# Editing a nanobody against a winged helix-turn-helix protein

The target was a winged helix-turn-helix domain-containing protein from Hyphomicrobiales.

Target sequence: MQNHLTDATVYNLSPQQRTVYDYLMSGRELTRQVAINTLHVQEVTTRISELRRLGLDIKSEWKRDFGGTRYKSYHVEMSK

Starting nanobody, numbered sequentially along the chain: EVQLVESGGGLVQAGGSLRLSCVASGIRVISAYLAWYRQPPGNERDWVATITPEHTFYADSVKGRFTVSRDNAKNTLYLQMNSLEPEDTATYYCWDTLKKIWGQGTLVTVSS

Co-folded model of the target and the binder:
């Protein structure tokens, strides 16, 4: 598992996969709300699964919003 | 060695516009993962916008008002800020996400 994909793999990503990848490489945490509202990606969990299969080490954790509702947060741990 | 130098900050009235520059050396902005952050007085740095080779992303608070762009020939990242509000008052920083390098910042003050 890697904190980034090779240039060849990145060139072959679908538009939605590339959008999710670029957001994760920006160092920001990705949630379903960000995916829908900012990235216009409806199926974020599918894109995460696909990127993980390609070798990207995407971490995830459960968090709570102000109303106490749980949501999943995704990020890539950037080295050093 | 990577260096980022911001400029273009100043005093502007609410509703006004301002363009910030971030001149880069040691990287090529065309292929970089760069971001603007801002630090309001007495607060932590907040993410504003990110530019990647293929995408731009914006915080909800600035979406529709701020635009990030680059001039590859000048190796420079820009932040165009329109419809400025007093809460936009902050020191604005350019950030290289992968190299973890900050610029020195440029102060923007928005008066009501």
């Amino acid at each position: 598992m890697q904190n980034h994909l090779t240039d060849a793999t990145v060139y072959n990503l679908s538009p939605q996969q590339r959008t999710v990848y670029d957001y994760l490489m920006s160092g920001r945490e990705l949630t379903r709300q960000v995916a829908i509202n900012t990235l216009h990606v409806q199926e974020v969990t599918t894109r995460i699964s696909e990127l993980r299969r390609l070798g990207l080490d995407i971490k995830s954790e459960w968090k709570r919003d102000f109303g106490g509702t749980r949501y999943k947060s995704y990020h890539v741990e950037m080295s050093k | 060695e990577v260096q980022l130098v911001e400029s273009g900050g100043g005093l502007v009235q609410a509703g006004g516009s301002l363009r910030l520059s971030c001149v880069a050396s040691g990287i090529r902005v065309i292929s970089a993962y760069l971001a603007w952050y801002r630090q309001p007085p007495g607060n932590e740095r907040d993410w504003v916008a990110t530019i990647t080779p293929e995408h731009t992303f914006y915080a909800d608070s600035v979406k529709g008002r701020f635009t990030v762009s680059r001039d590859n020939a000048k190796n420079t990242l820009y932040l165009q800020m329109n419809s400025l509000e007093p809460e936009d008052t902050a020191t604005y920083y350019c950030w290289d996400t992968l190299k973890k390098i900050w610029g020195q910042g440029t102060l923007v003050t928005v008066s009501s």

All structures and outcomes here were predicted by computer, and none was measured in an experiment.

## 1. Position 54 in CDR2

Our first candidate changed the binder's E to V at position 54, and predicted binding was stronger than for the starting design. The glutamate had rested against target R18, and the valine did the same. We might have expected an acid to suit an arginine, but a small nonpolar group can lie along its carbon stem, and removing a negative charge near target D22 may also have helped. This candidate became the reference, the design to edit and compare against.

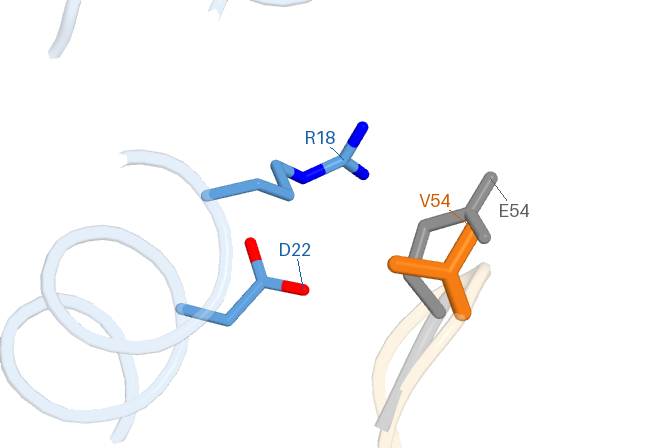
E to V at position 54 near target R18 and D22, with the old side chain in gray, the new one in orange and target residues in blue. Throughout, dashed lines are the polar contacts of just the one model drawn; only those that persist from model to model count as bonds in the text.

## 2. Position 57 in CDR2

Changing F to Y at position 57 was predicted to diminish binding sharply. The phenylalanine had lain against target D22, Y23 and L39, whereas the tyrosine candidate could not be placed reliably on the target. The only addition was a hydroxyl, so this largely nonpolar patch may have had little tolerance for a different shape or polarity. We kept the reference.

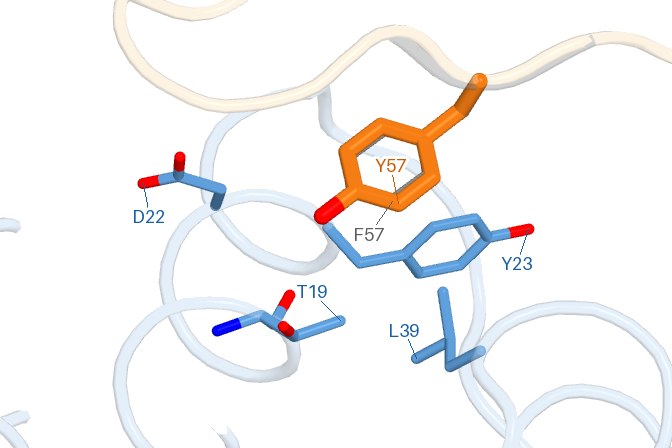
F to Y at position 57, laid onto the earlier design's pose, with target T19, D22, Y23 and L39.

## 3. Position 97 in CDR3

With T to F at position 97, predicted binding was weaker. The threonine had touched target S26 and M78. The ring kept S26 and reached M25 and G27, but gave up M78. Perhaps it was too bulky to sit comfortably at the end of the target helix, and the reference stayed as it was.

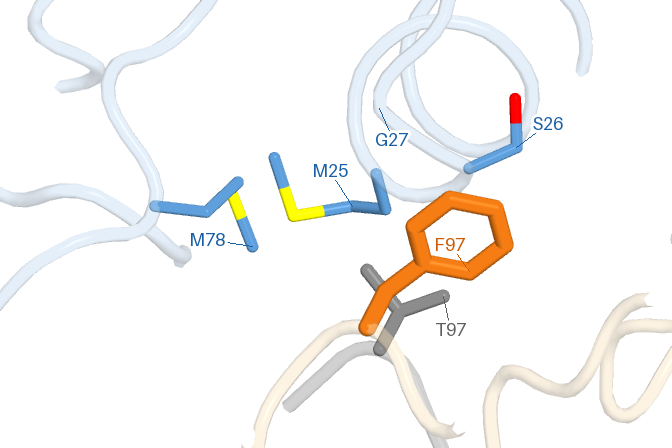
T to F at position 97, with target M25, S26, G27 and M78.

## 4. Position 33 in CDR1

The edit Y to K at position 33 made predicted binding much weaker. In the reference, the tyrosine hydrogen-bonded to target D22 and leaned on both D22 and M25. With lysine, no dependable arrangement of the complex emerged. A positive charge seemed a natural partner for aspartate, but a flexible chain probably could not replace the broad ring. The edit was dropped.

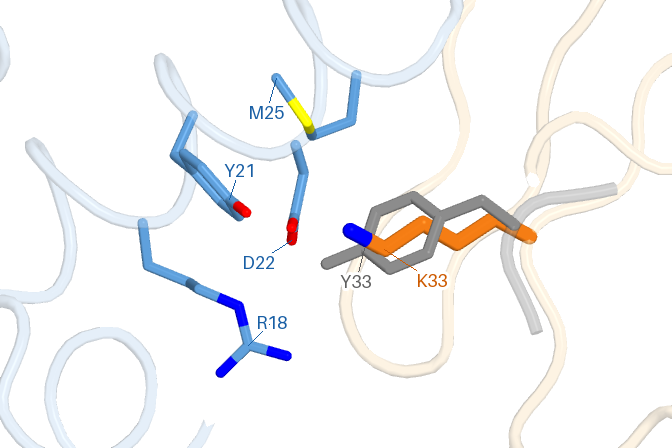
Y to K at position 33, with target R18, Y21, D22 and M25.

## 5. Position 33 in CDR1

Next came Y to S at position 33, which was predicted to diminish binding greatly. The binder's placement was uncertain here too. Serine retained a hydroxyl, but it was presumably too short to take over the tyrosine's hydrogen bond to target D22 or to cover M25. The reference kept its tyrosine.

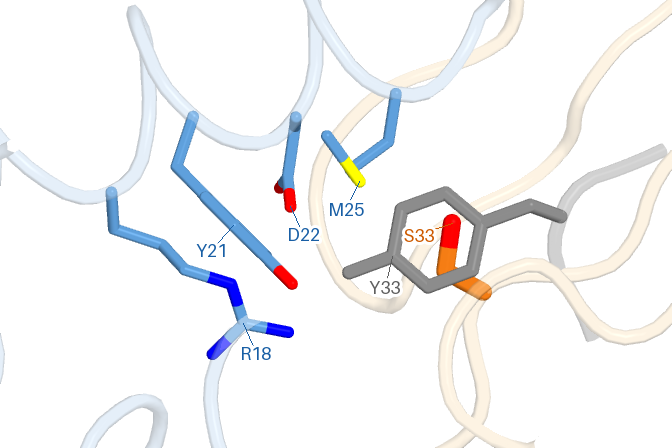
Y to S at position 33, with target R18, Y21, D22 and M25.

## 6. Position 55 in CDR2

For H to Q at position 55, predicted binding was far weaker. The histidine had touched target R18, T19 and D22, forming hydrogen bonds with T19 and D22. Glutamine preserved those bonds and lost the contact with R18. This suggested that hydrogen bonding alone was insufficient, and that the flat, rigid ring mattered as well. We left the reference unchanged.

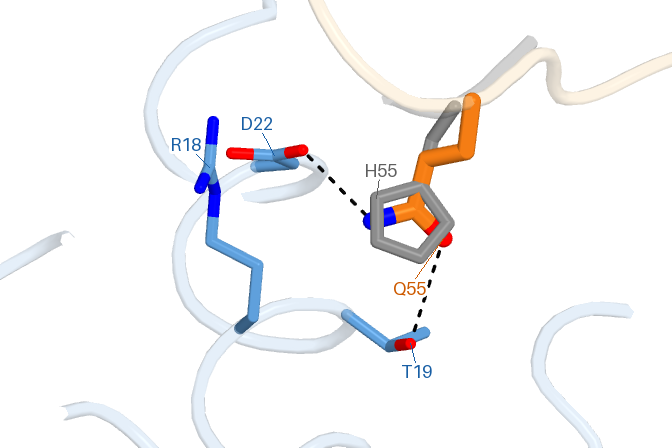
H to Q at position 55, with target R18, T19 and D22.

## 7. Position 33 in CDR1

Replacing Y with I at position 33 gave weaker predicted binding. Isoleucine still met target M25, but the tyrosine's contact and hydrogen bond with D22 were gone. Elsewhere, binder L98 gained target H4, while binder T97 lost target S26. The drop was smaller than with lysine or serine, plausibly because nonpolar bulk did part of the tyrosine's job. This edit was also set aside.

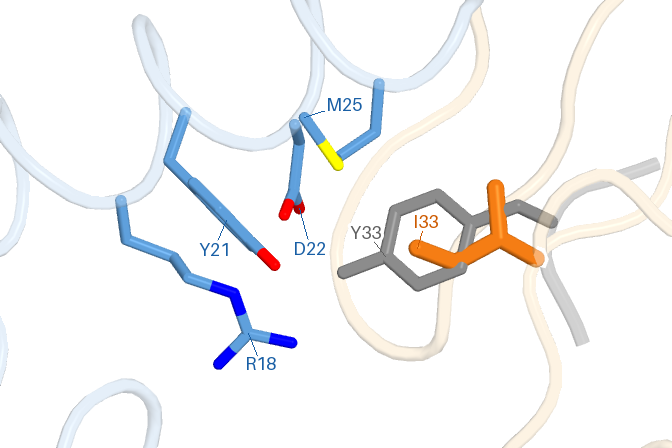
Y to I at position 33, with target R18, Y21, D22 and M25.

## 8. Position 97 in CDR3

The edit T to V at position 97 was predicted to boost binding. Where threonine had rested against target S26 and M78, valine only grazed M25 and M78. The gains appeared elsewhere: binder Y33 added a hydrogen bond to target R18 and a contact with Y21, and binder L98 reached target H4. Binder K100, meanwhile, stopped leaning on target M78.

Valine has nearly the shape of threonine, with a methyl in place of the hydroxyl. Given the phenylalanine result, we could infer that a compact nonpolar residue here let the surrounding interface settle better. This candidate became the reference, carrying V54 and V97.

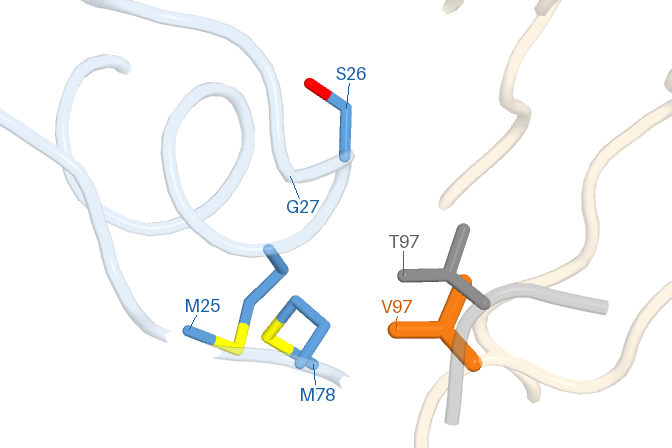
T to V at position 97, with target M25, S26, G27 and M78.

## 9. Position 28 in CDR1

Predicted binding was stronger after the binder's R was changed to T at position 28. Neither side chain made a lasting contact with the target, so the contacts did not explain the gain. An effect on loop shape or overall charge was possible, but remained a guess. T28 joined V54 and V97 in the new reference.

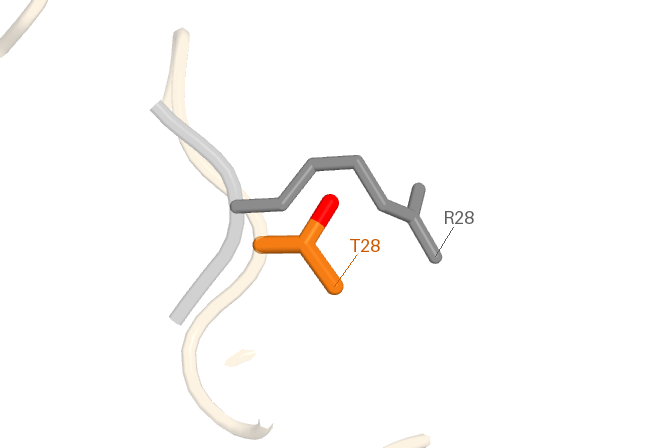
R to T at position 28 of the binder, with no target residue close enough to be drawn.

## 10. Position 55 in CDR2

The candidate with H to E at position 55 showed much weaker predicted binding. The histidine's fit against target R18, T19 and D22 gave way to a complex with no trustworthy geometry. Like glutamine, glutamate lacked the ring, and it would also have put a negative charge beside D22, where repulsion was likely. The reference stood.

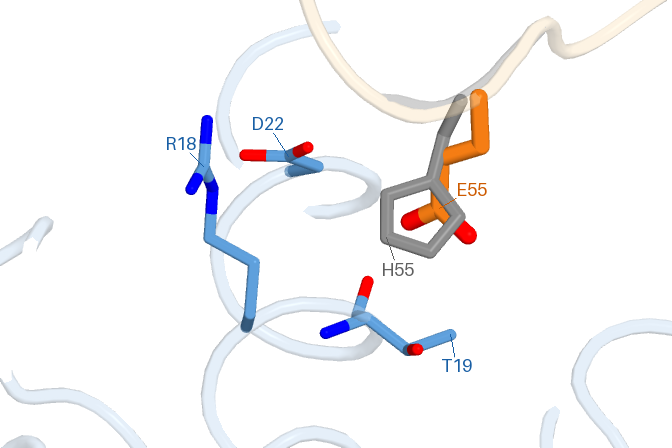
H to E at position 55, laid onto the earlier design's pose, with target R18, T19 and D22.

## 11. Position 98 in CDR3

Going from L to W at position 98 was predicted to diminish binding. Leucine had touched target H4. Tryptophan instead met N3, M25 and M78 and hydrogen-bonded to the backbone of M25, while binder V97 picked up target S26.

However, binder Y33 lost its hydrogen bond to target R18 and its contact with Y21, and binder W47 lost target S26. The large ring seemed to have won its local contacts by shifting the binder away from better ones, and we kept the leucine.

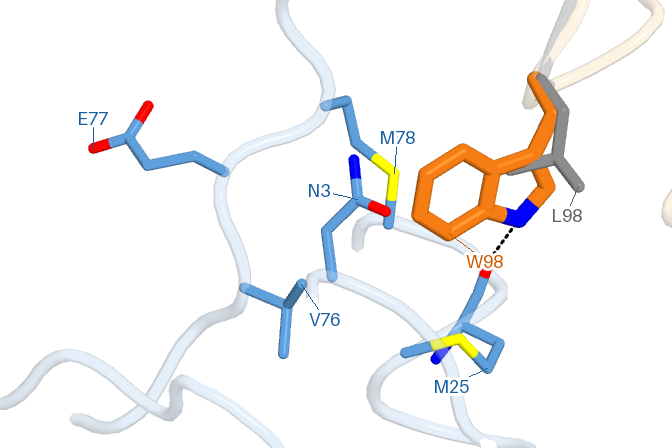
L to W at position 98, with the old binder laid onto the new pose, beside target N3, M25, V76, E77 and M78.

## 12. Position 57 in CDR2

With F to I at position 57, predicted binding was far weaker, and the model offered no reliable placement. Isoleucine was still hydrophobic, but its shorter, branched shape probably could not span target D22, Y23 and L39 as the flat ring had. The edit was not carried forward.

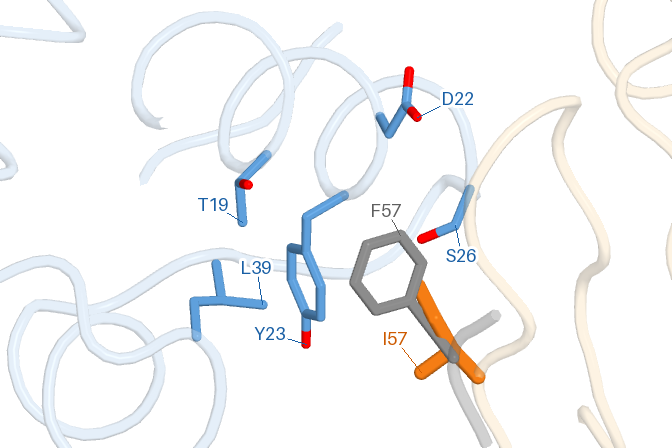
F to I at position 57, with target T19, D22, Y23, S26 and L39.

## 13. Position 53 in CDR2

Changing P to L at position 53 left predicted binding much weaker. Both residues merely brushed target R18, but binder Y33 lost its hydrogen bond to that arginine. Proline restricts the backbone, so it may have held CDR2 in a shape that positioned its neighbors, binder T52 and H55. The reference retained P53.

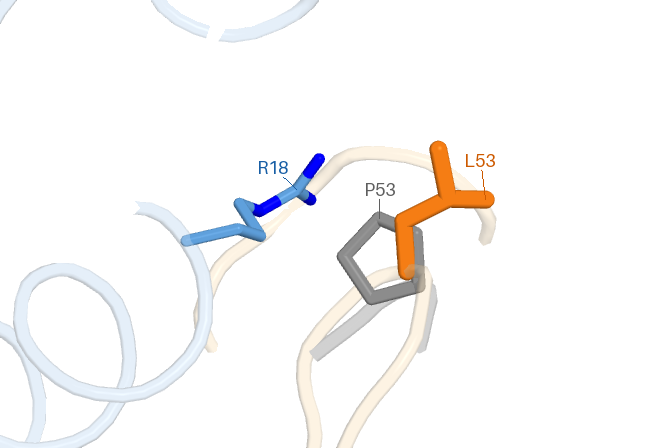
P to L at position 53, with target R18.

## 14. Position 98 in CDR3

The edit L to N at position 98 was predicted to diminish binding substantially. Leucine's contact with target H4 disappeared, and asparagine found no stable partner on the target. Binder Y33 also lost target Y21, and binder W47 lost target S26. Together with the tryptophan result, this pointed to a preference for a medium-sized nonpolar side chain. We stayed with the reference.

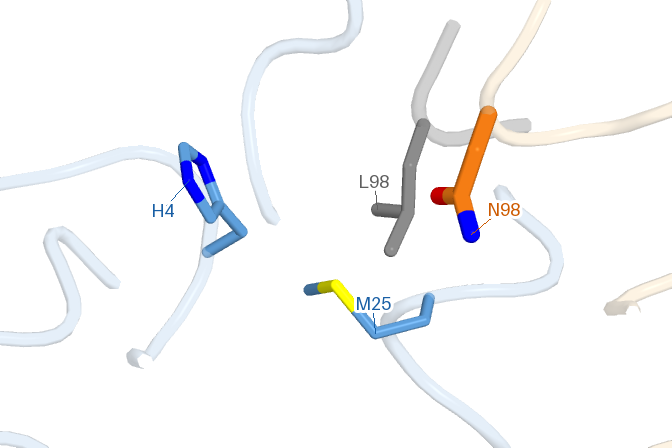
L to N at position 98, with target H4 and M25.

## 15. Position 57 in CDR2

For F to L at position 57, predicted binding was much weaker. The phenylalanine's seat against target D22, Y23 and L39 was replaced by an uncertain binding mode. With tyrosine, isoleucine and leucine all faring poorly, the site appeared to favor a ring that was both aromatic and entirely nonpolar. F57 remained in the reference.

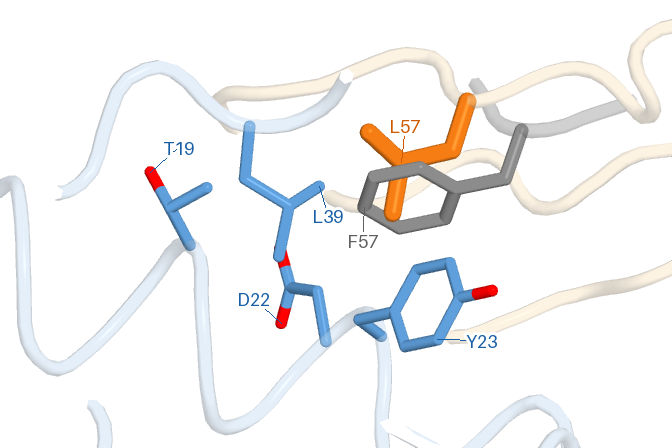
F to L at position 57, with target T19, D22, Y23 and L39.

## 16. Position 55 in CDR2

Swapping H to F at position 55 was predicted to diminish binding severely, and the complex could not be modelled with confidence. Phenylalanine offered a ring, but had no way to make the histidine's hydrogen bonds to target T19 and D22. Glutamine had offered the bonds without the ring, so histidine probably suited this site by supplying both. The reference was unchanged.

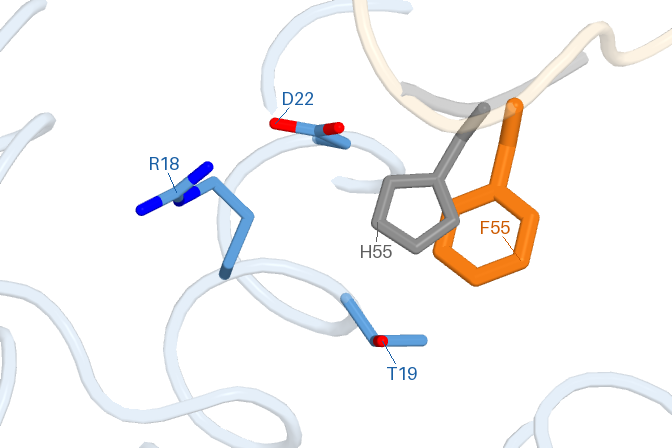
H to F at position 55, with target R18, T19 and D22.

## The best design and what the target favored

The best design was candidate 9, which combined E to V at position 54, T to V at position 97 and R to T at position 28. Its predicted binding was far stronger than that of the starting nanobody, and its interface was modelled with confidence.

Final sequence: EVQLVESGGGLVQAGGSLRLSCVASGITVISAYLAWYRQPPGNERDWVATITPVHTFYADSVKGRFTVSRDNAKNTLYLQMNSLEPEDTATYYCWDVLKKIWGQGTLVTVSS

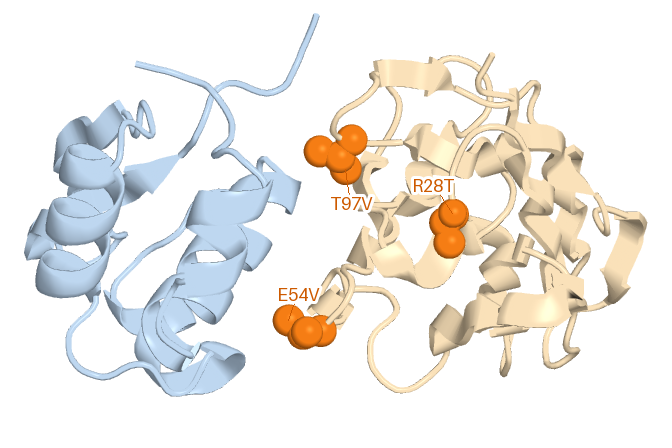
The whole final complex, with the target in pale blue, the binder in pale orange and the side chains that differ from the start as orange spheres.

The predictions favored a binder centered on the target helix that carried R18 through S26, with D22 as the hub. Binder Y33, T52 and H55 all hydrogen-bonded to that aspartate. Position 33 favored tyrosine, whose ring covered target Y21 and M25 while it also bonded to R18. Position 55 favored histidine, a compact polar ring that bonded to target T19 too. Position 57 favored plain phenylalanine against target D22, Y23 and L39.

Around that core, the predictions favored valine at binder position 54 beside target R18, valine at 97, leucine at 98 against target H4, and proline at 53, probably for loop shape. Threonine was preferred to arginine at binder position 28, for reasons unknown. In the framework, binder W47 rested against target S26 and R28, and nearby binder T50 of CDR2 also met S26, though neither of these nor T52 was varied.

The edits to avoid, on these predictions, were large aromatics at binder positions 97 and 98, a small polar residue at 98, loss of the proline at 53, and substitutes that reproduced only part of the chemistry of Y33, H55 or F57.